A minibinder for a Paenibacillus helix-turn-helix protein

The target, a helix-turn-helix domain-containing protein from Paenibacillus: MNGTEFGAYLKQLRKRKGLTMMDVKDLCGISTPYMSQLETGYKGVLPSPEILRKLSAALGVTHIGMMIKAGHVTEDEVLTMRREHGIYD

The starting binder, 90 residues long: SKEREKTAKYFIDLLEDKADDDDLKKIAKKFKKMSDEEKVKKVLEWLEELKKETGDPDVKKAYDAFQNGENPKVVAKRIASLFFGASSLQ

Predicted starting complex, target first:
């Protein structure tokens, strides 16, 4: 996802859980102005894995799932690792 | 300072009028009820948080301009663009 698409995804998750930006700050420490930048895709910058760990915890999704959405790993890389460890679905 | 108070008031008006997120609009309405000194403190707090979280030189420039009491309407628009983009600020 690009920064705008990822920001829309974050906003959708937050709204689906009925959380305000203040609720997200209380849950994981991300400030309201920074959360606004992320949701709008300001400068197209995607968050670091550390920020994604905070967001995923607050928004109730897996860190690895959010890492895939933000482009830090690919779904194919995850599936390859599962196959190497003998995890077949 | 008097310039910082004007800037904070202009920014809070922009936040209420131009932000396209209902949570930001509700926060802006709450900030409008604060004293001018409290408005300055809140704007400063948000800029400091954003500066720390991003390390963005544009945030630092806006922070410095605010603290130096530069042109209130210009600085308020610069701060608002950090939060919700310049295209909304017509």
């Amino acid at each position: 996802m690009n920064g705008t698409e990822f920001g829309a995804y974050l906003k959708q998750l937050r709204k689906r859980k009925g959380l305000t930006m203040m609720d997200v700050k209380d849950l994981c420490g991300i400030s309201t102005p920074y959360m606004s930048q992320l949701e709008t895709g300001y400068k197209g910058v995607l968050p670091s894995p550390e920020i994604l760990r905070k967001l995923s915890a607050a928004l109730g999704v897996t860190h690895i799932g959010m890492m895939i959405k933000a482009g830090h790993v690919t779904e194919d890389e995850v599936l390859t690792m599962r196959r190497e460890h003998g995890i077949y679905d | 300072s008097k310039e910082r108070e004007k800037t904070a008031k202009y920014f809070i008006d922009l936040l209420e009028d131009k932000a396209d997120d209902d949570d930001l609009k509700k926060i802006a309405k709450k900030f409008k009820k604060m004293s001018d000194e409290e408005k300055v403190k809140k704007v400063l707090e948000w800029l400091e948080e954003l500066k720390k979280e991003t390390g963005d030189p544009d945030v630092k420039k806006a922070y410095d301009a605010f603290q130096n009491g530069e042109n209130p309407k210009v600085v308020a628009k610069r701060i608002a663009s950090l939060f919700f983009g310049a295209s909304s600020l017509q």

The site was mostly helical. On one side lay the target's basic K11, R14 and K15, near T20, M21 and acidic E39. Its uncharged stretch from S31 to Q37, including P33 and Y34, faced the binder's third and fifth helices, with target K25 and K43 offering further positive charges. All structures and binding changes described here were computed, and none was confirmed by measurement. Each mutant was compared with the parent sequence, meaning the best binder up to that point.

The first mutant, E49N/E53D, altered the binder's third helix, where E49 formed a salt bridge with target K25 and E53 hydrogen-bonded to target S31, including its backbone. Compared with the parent sequence, it showed a predicted loss of affinity. N49 gave up the salt bridge, and D53 kept a hydrogen bond to S31 but not to its backbone. Charge at 49 and reach at 53 may both have mattered.

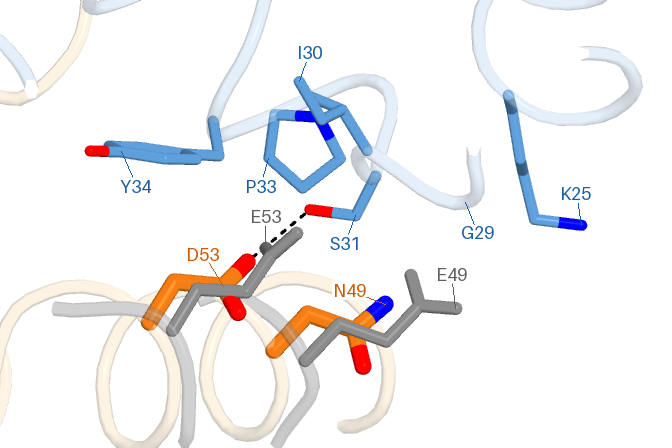
E53D and E49N near target K25, S31 and Y34, with old side chains gray, new ones orange and target residues blue. Here and below, any dashes link polar atoms that lie close in one sampled model; a bond that most other predictions lack is treated as absent in the text.

In D20I/D21Y/F83Y, the binder's loop residue D20 had only grazed target K11, while D21 had formed salt bridges with target K11 and R14. F83, in the fifth helix, had rested on target P33. According to the prediction, this mutant bound worse. I20 made no lasting contact and Y83 behaved like F83. Y21 lay against target K11 and M21 and hydrogen-bonded to E39, apparently a poor exchange for charge pairing.

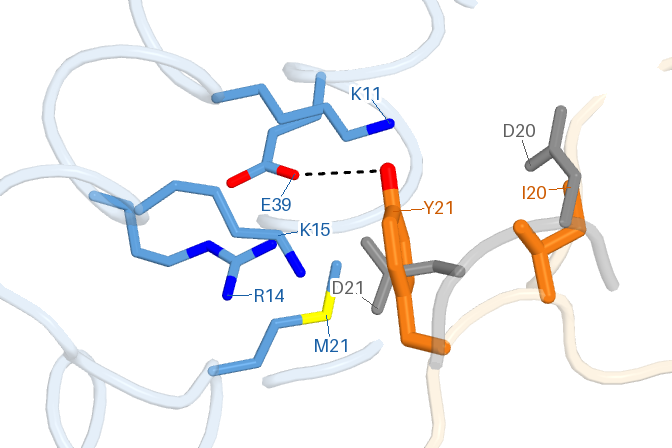
D21Y and D20I near target K11, R14, M21 and E39.

D21L/E53N replaced both the aspartate paired with the target's basic cluster and the glutamate bonded to target S31. Its modelled binding fell far short of the parent's. L21 touched target K11, S36, E39 and T40, and N53 touched only Y34; the binder's E49 also lost its salt bridge. Nonpolar contact probably could not repay the lost polar bonds.

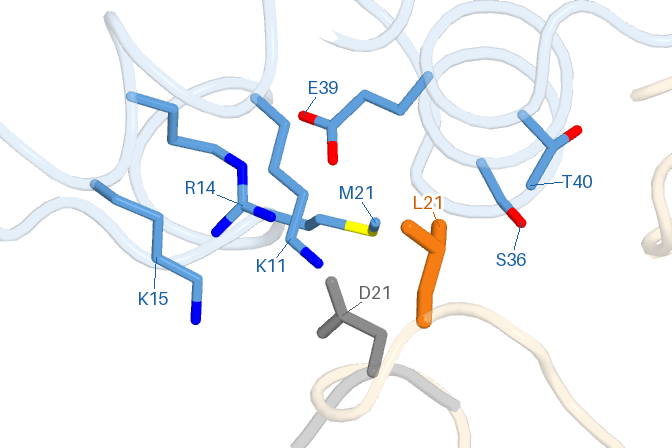
D21L near target K11, R14, S36, E39 and T40.

E49G/F83Y removed the side chain that paired with target K25 and added a hydroxyl to the ring over target P33. Modelled in complex, the mutant seemed a much weaker binder. G49 made no lasting contact, while Y83 stayed on P33 but moved its backbone hydrogen bond from target S36 to T40. Besides forfeiting a salt bridge, glycine may have loosened the third helix.

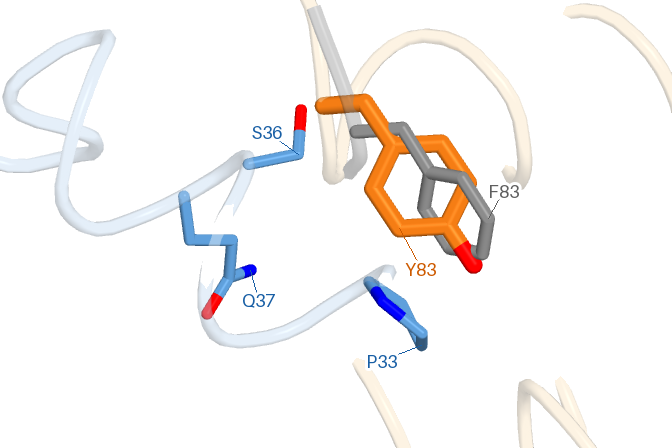
F83Y beside target P33, S36 and Q37.

L50A/D56P changed the third-helix leucine nestled against target P33, Y34 and Q37, and the loop aspartate paired with target K43. The mutant showed a large predicted loss of affinity. It could not be placed reliably on the target, so its contacts were unknown. Alanine would plausibly leave a gap in the interface, and proline would remove a charge while constraining the loop.

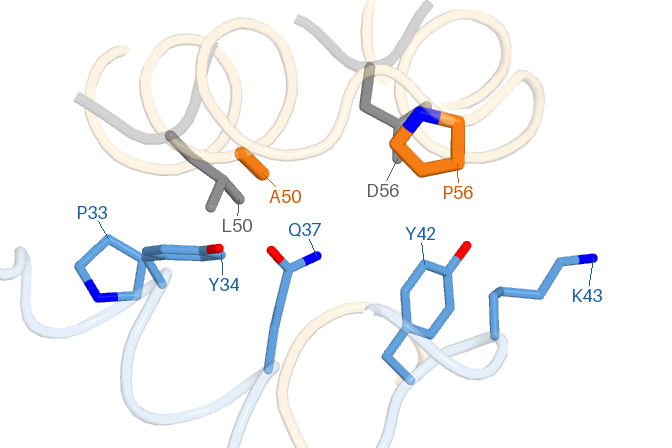
L50A and D56P with target P33, Y34, Q37 and K43.

W46T/E53F exchanged the third-helix tryptophan covering target T32 and P33, along with the glutamate at target S31. The prediction had it binding far worse than the parent. T46 reached only P33. F53 lay against target I30, S31, Y34 and I51, but could not hydrogen-bond through its ring. The added surface evidently did not offset the loss of the indole and the carboxylate together.

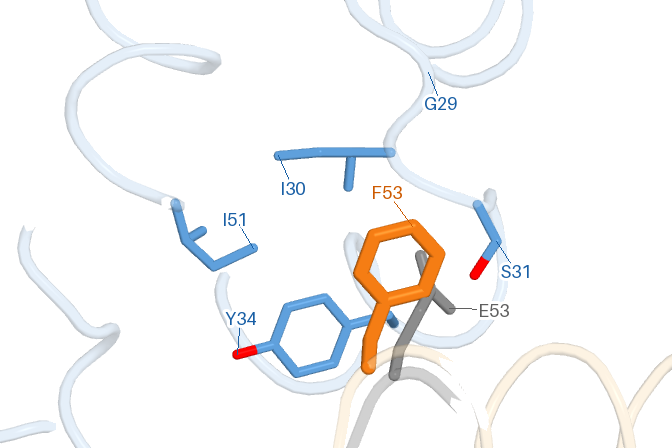
E53F among target I30, S31, Y34 and I51.

D56R/F83Y reversed the charge facing target K43 and again altered the ring on target P33. Its computed binding underperformed the parent's. Y83 kept the original contacts, whereas R56 put a positive charge against K43. Repulsion was a likely cause, despite new contacts from the binder's D58 and L82 to target Y42. Since F83Y never appeared alone, its own effect remained uncertain.

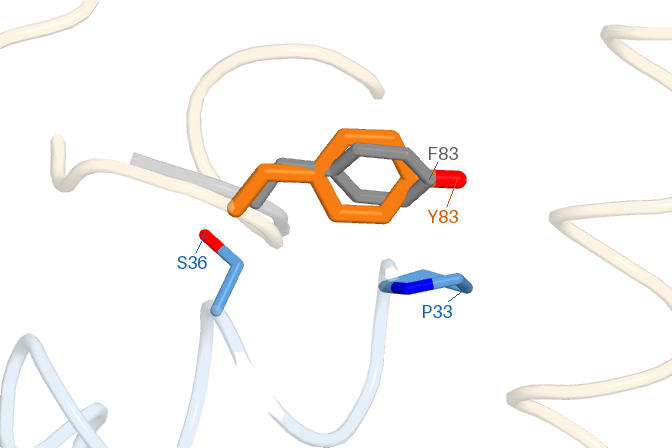
F83Y beside target P33 and S36.

V43A/F83V shrank the binder's V43, a third-helix residue with no lasting target contact, and F83, which sat on target P33 and bonded through its backbone to S36. In the modelled complex this mutant seemed a stronger binder, and it became the parent sequence. V83 preserved both interactions, A43 stayed clear of the target, and the binder's L82 gained contact with target Y42. A compact side chain may have let the fifth helix settle more closely, though neither mutation could be credited separately.

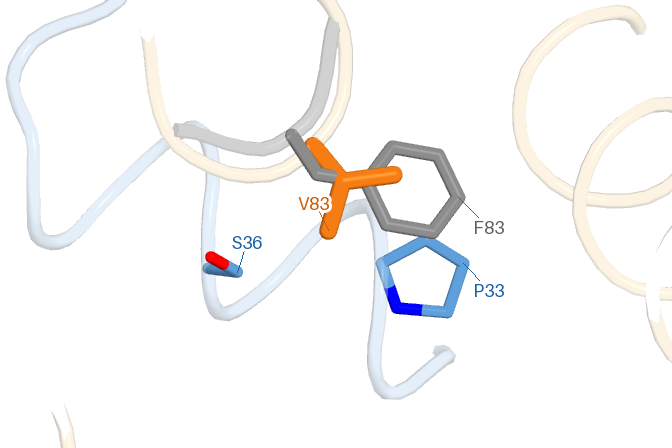
F83V beside target P33 and S36.

E5D/K42V/F84I changed the binder's E5 and K42, in the first and third helices and away from the target, and F84, which only brushed target S36 and T40. Relative to the new parent, it showed a predicted gain in affinity, and these mutations were also carried forward. D5 and V42 stayed out of contact and I84 remained marginal, so the contacts did not explain the gain. In this parent, the binder's D21 also paired with target K15, while D23 paired with R14 and hydrogen-bonded to the M21 backbone.

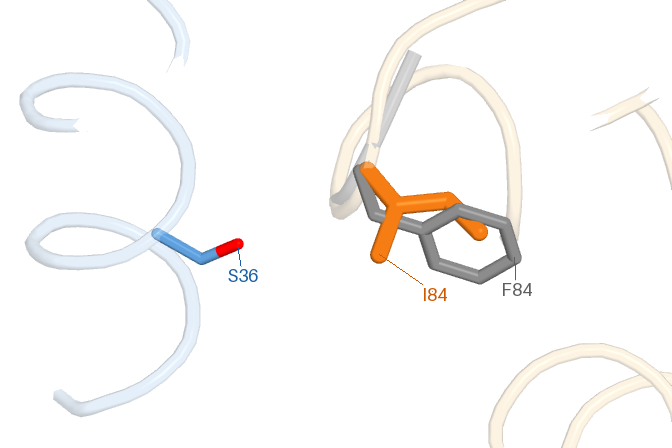
F84I near target S36.

E53H/D58V replaced the glutamate at target S31 and a fourth-helix aspartate paired with target K43. This mutant was predicted to bind worse. H53 touched target Y34 without bonding to S31, and V58 merely skimmed Y42 and K43. The binder's L50 and T54 lost contact with Y34, and E49 parted from target K25, suggesting that the third helix had become less well seated.

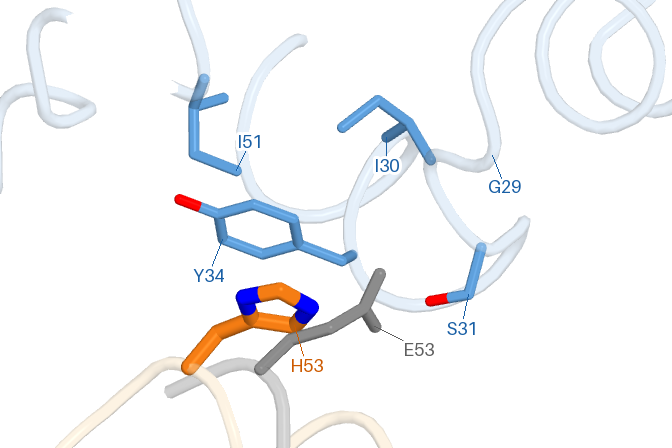
E53H near target S31 and Y34.

D23L/E45R altered the second-helix aspartate that engaged target R14, T20 and M21, and a third-helix glutamate with no lasting contact. Its modelled binding lagged far behind the parent's. L23 rested on T20 and M21 without the salt bridge or hydrogen bond, and R45 came close to target K25. One mutation thus removed an attraction while the other probably added a repulsion.

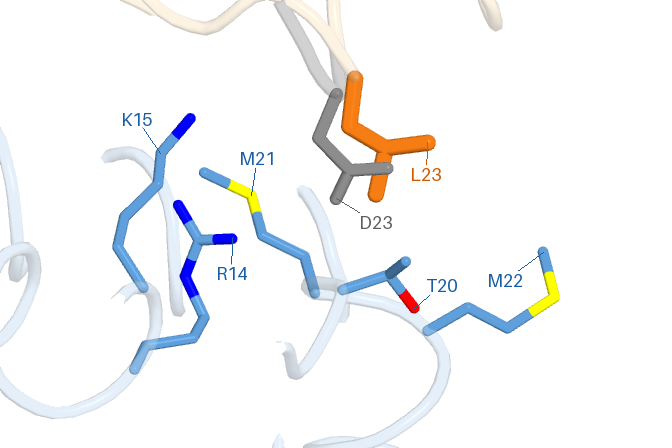
D23L near target R14, T20 and M21.

D21G/D23N/T54I removed both carboxylates facing the target's basic cluster and changed the third-helix threonine lying on target Y34. Modelled with the target, it appeared a much weaker binder. G21 lost contact, and N23 only touched target M21. I54 reached target Y34 and Y42, but the binder's E49 and E53 lost their polar bonds. Asparagine resembles aspartate in shape, which hinted that charge mattered at 23.

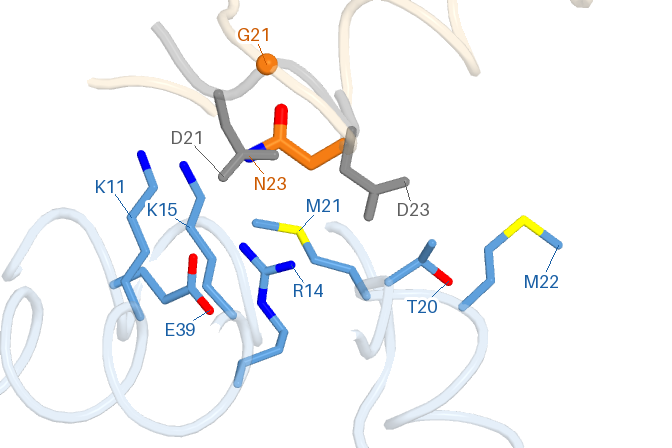
D23N and D21G near target K11, R14, K15 and M21.

D23H/E53R replaced the acids bound to target R14 and S31. The mutant showed a steep predicted drop in affinity. It also adopted a different pose, with H23 against target E77 and T80, and R53 touching target G86 and bonding to the R82 backbone. The move suggested that the original site no longer held the binder well.

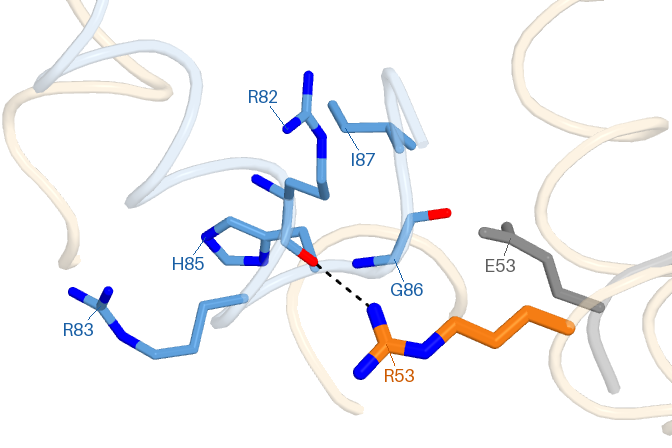
E53R near target R82 and G86, with the old binder laid onto the new pose.

D21E/D23T/D56S lengthened one aspartate at the target's basic cluster, neutralized the other, and removed a partner of target K43. According to the prediction, it bound far worse. E21 still paired with target R14 and K15 but no longer with K11, T23 scarcely reached the target, and S56 made no lasting contact. The binder's E49 also lost its salt bridge. Keeping the charge at 21 was apparently not enough amid these losses.

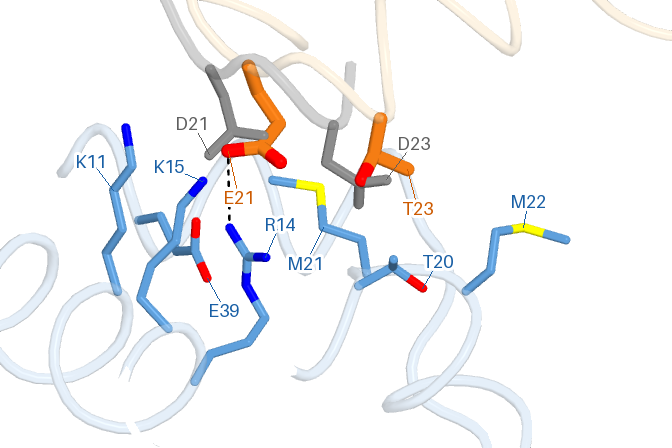
D21E and D23T near target K11, R14, K15 and T20.

D21L/L24Q changed the aspartate paired with target K11, R14 and K15, and the second-helix leucine resting on target M21. Its computed binding was far poorer than the parent's. No dependable pose emerged. A greasy side chain facing charges and a polar one facing methionine would plausibly be mismatched at both spots.

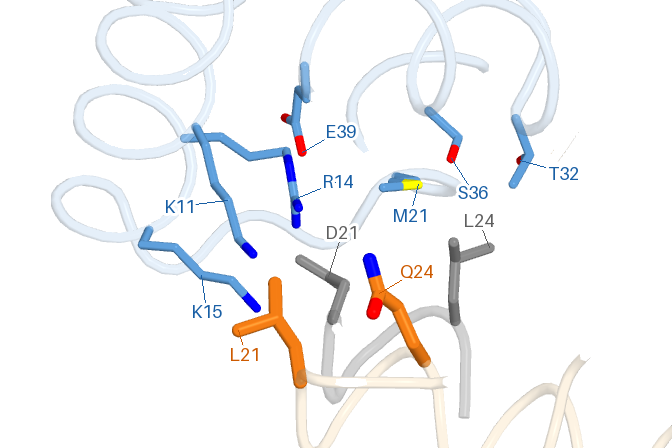
D21L and L24Q near target K11, R14, K15 and M21, with the mutant laid onto the earlier design's pose.

E45Y/L50T/V83K altered the binder's noncontacting E45 together with L50 and V83, which both leaned on target P33. In the model, the mutant seemed a far weaker binder. Its placement was too uncertain to assign contacts. A smaller, polar threonine and a charged lysine would probably cover the proline's nonpolar ring poorly.

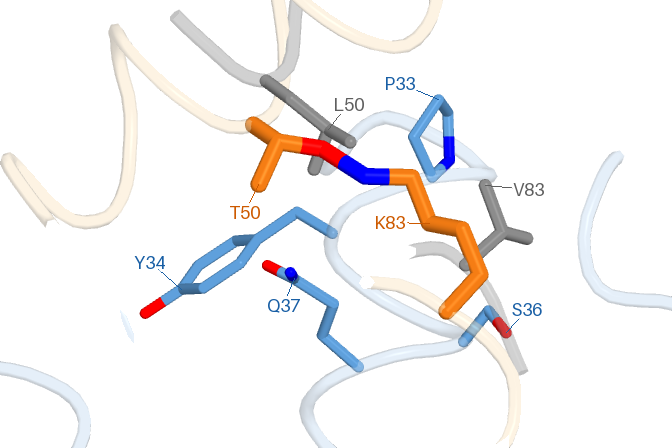
V83K and L50T with target P33, Y34, S36 and Q37.

D23R/L50K/I84V replaced the aspartate paired with target R14, the leucine against target P33, Y34 and Q37, and the marginal isoleucine near target S36 and T40. It showed a large predicted loss of affinity. Again the complex could not be modelled with confidence. Arginine would be expected to repel the basic cluster, and lysine would bring a charge into an uncharged patch.

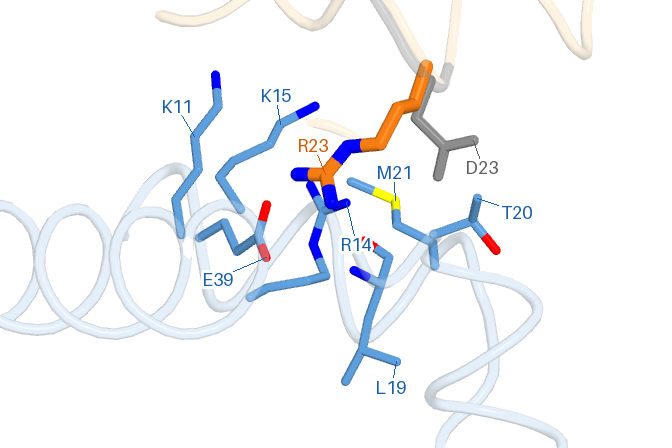
D23R near target K11, R14 and K15, with the mutant laid onto the earlier design's pose.

The best design overall carried E5D/K42V/V43A/F83V/F84I. It was predicted to bind far better than the starting binder, with a confidently modelled interface.

Its sequence: SKERDKTAKYFIDLLEDKADDDDLKKIAKKFKKMSDEEKVKVALEWLEELKKETGDPDVKKAYDAFQNGENPKVVAKRIASLVIGASSLQ

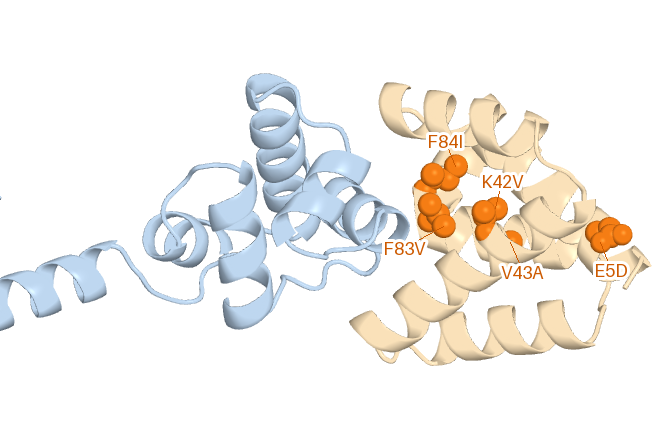
The final complex, with the target pale blue, the binder pale orange and the side chains that differ from the start as orange spheres.

For this target, the predictions favored a nonpolar center bordered by acids, although mutations always came in combination and individual roles were inferred. On the binder, that meant aspartates at 21 and 23 for the target's basic cluster, glutamate at 49 for target K25, a long hydrogen-bonding glutamate at 53 for target S31, and aspartates at 56 and 58 for target K43. Between them, the binder's W46, L50 and compact V83 covered target P33, with L24 on target M21, T54 on target Y34, and the backbone at 82 and 83 bonded to target Q37 and S36. The predictions argued against neutralizing or reversing those acids, placing positive charge near the target's lysines and arginine, and making position 50 small or polar.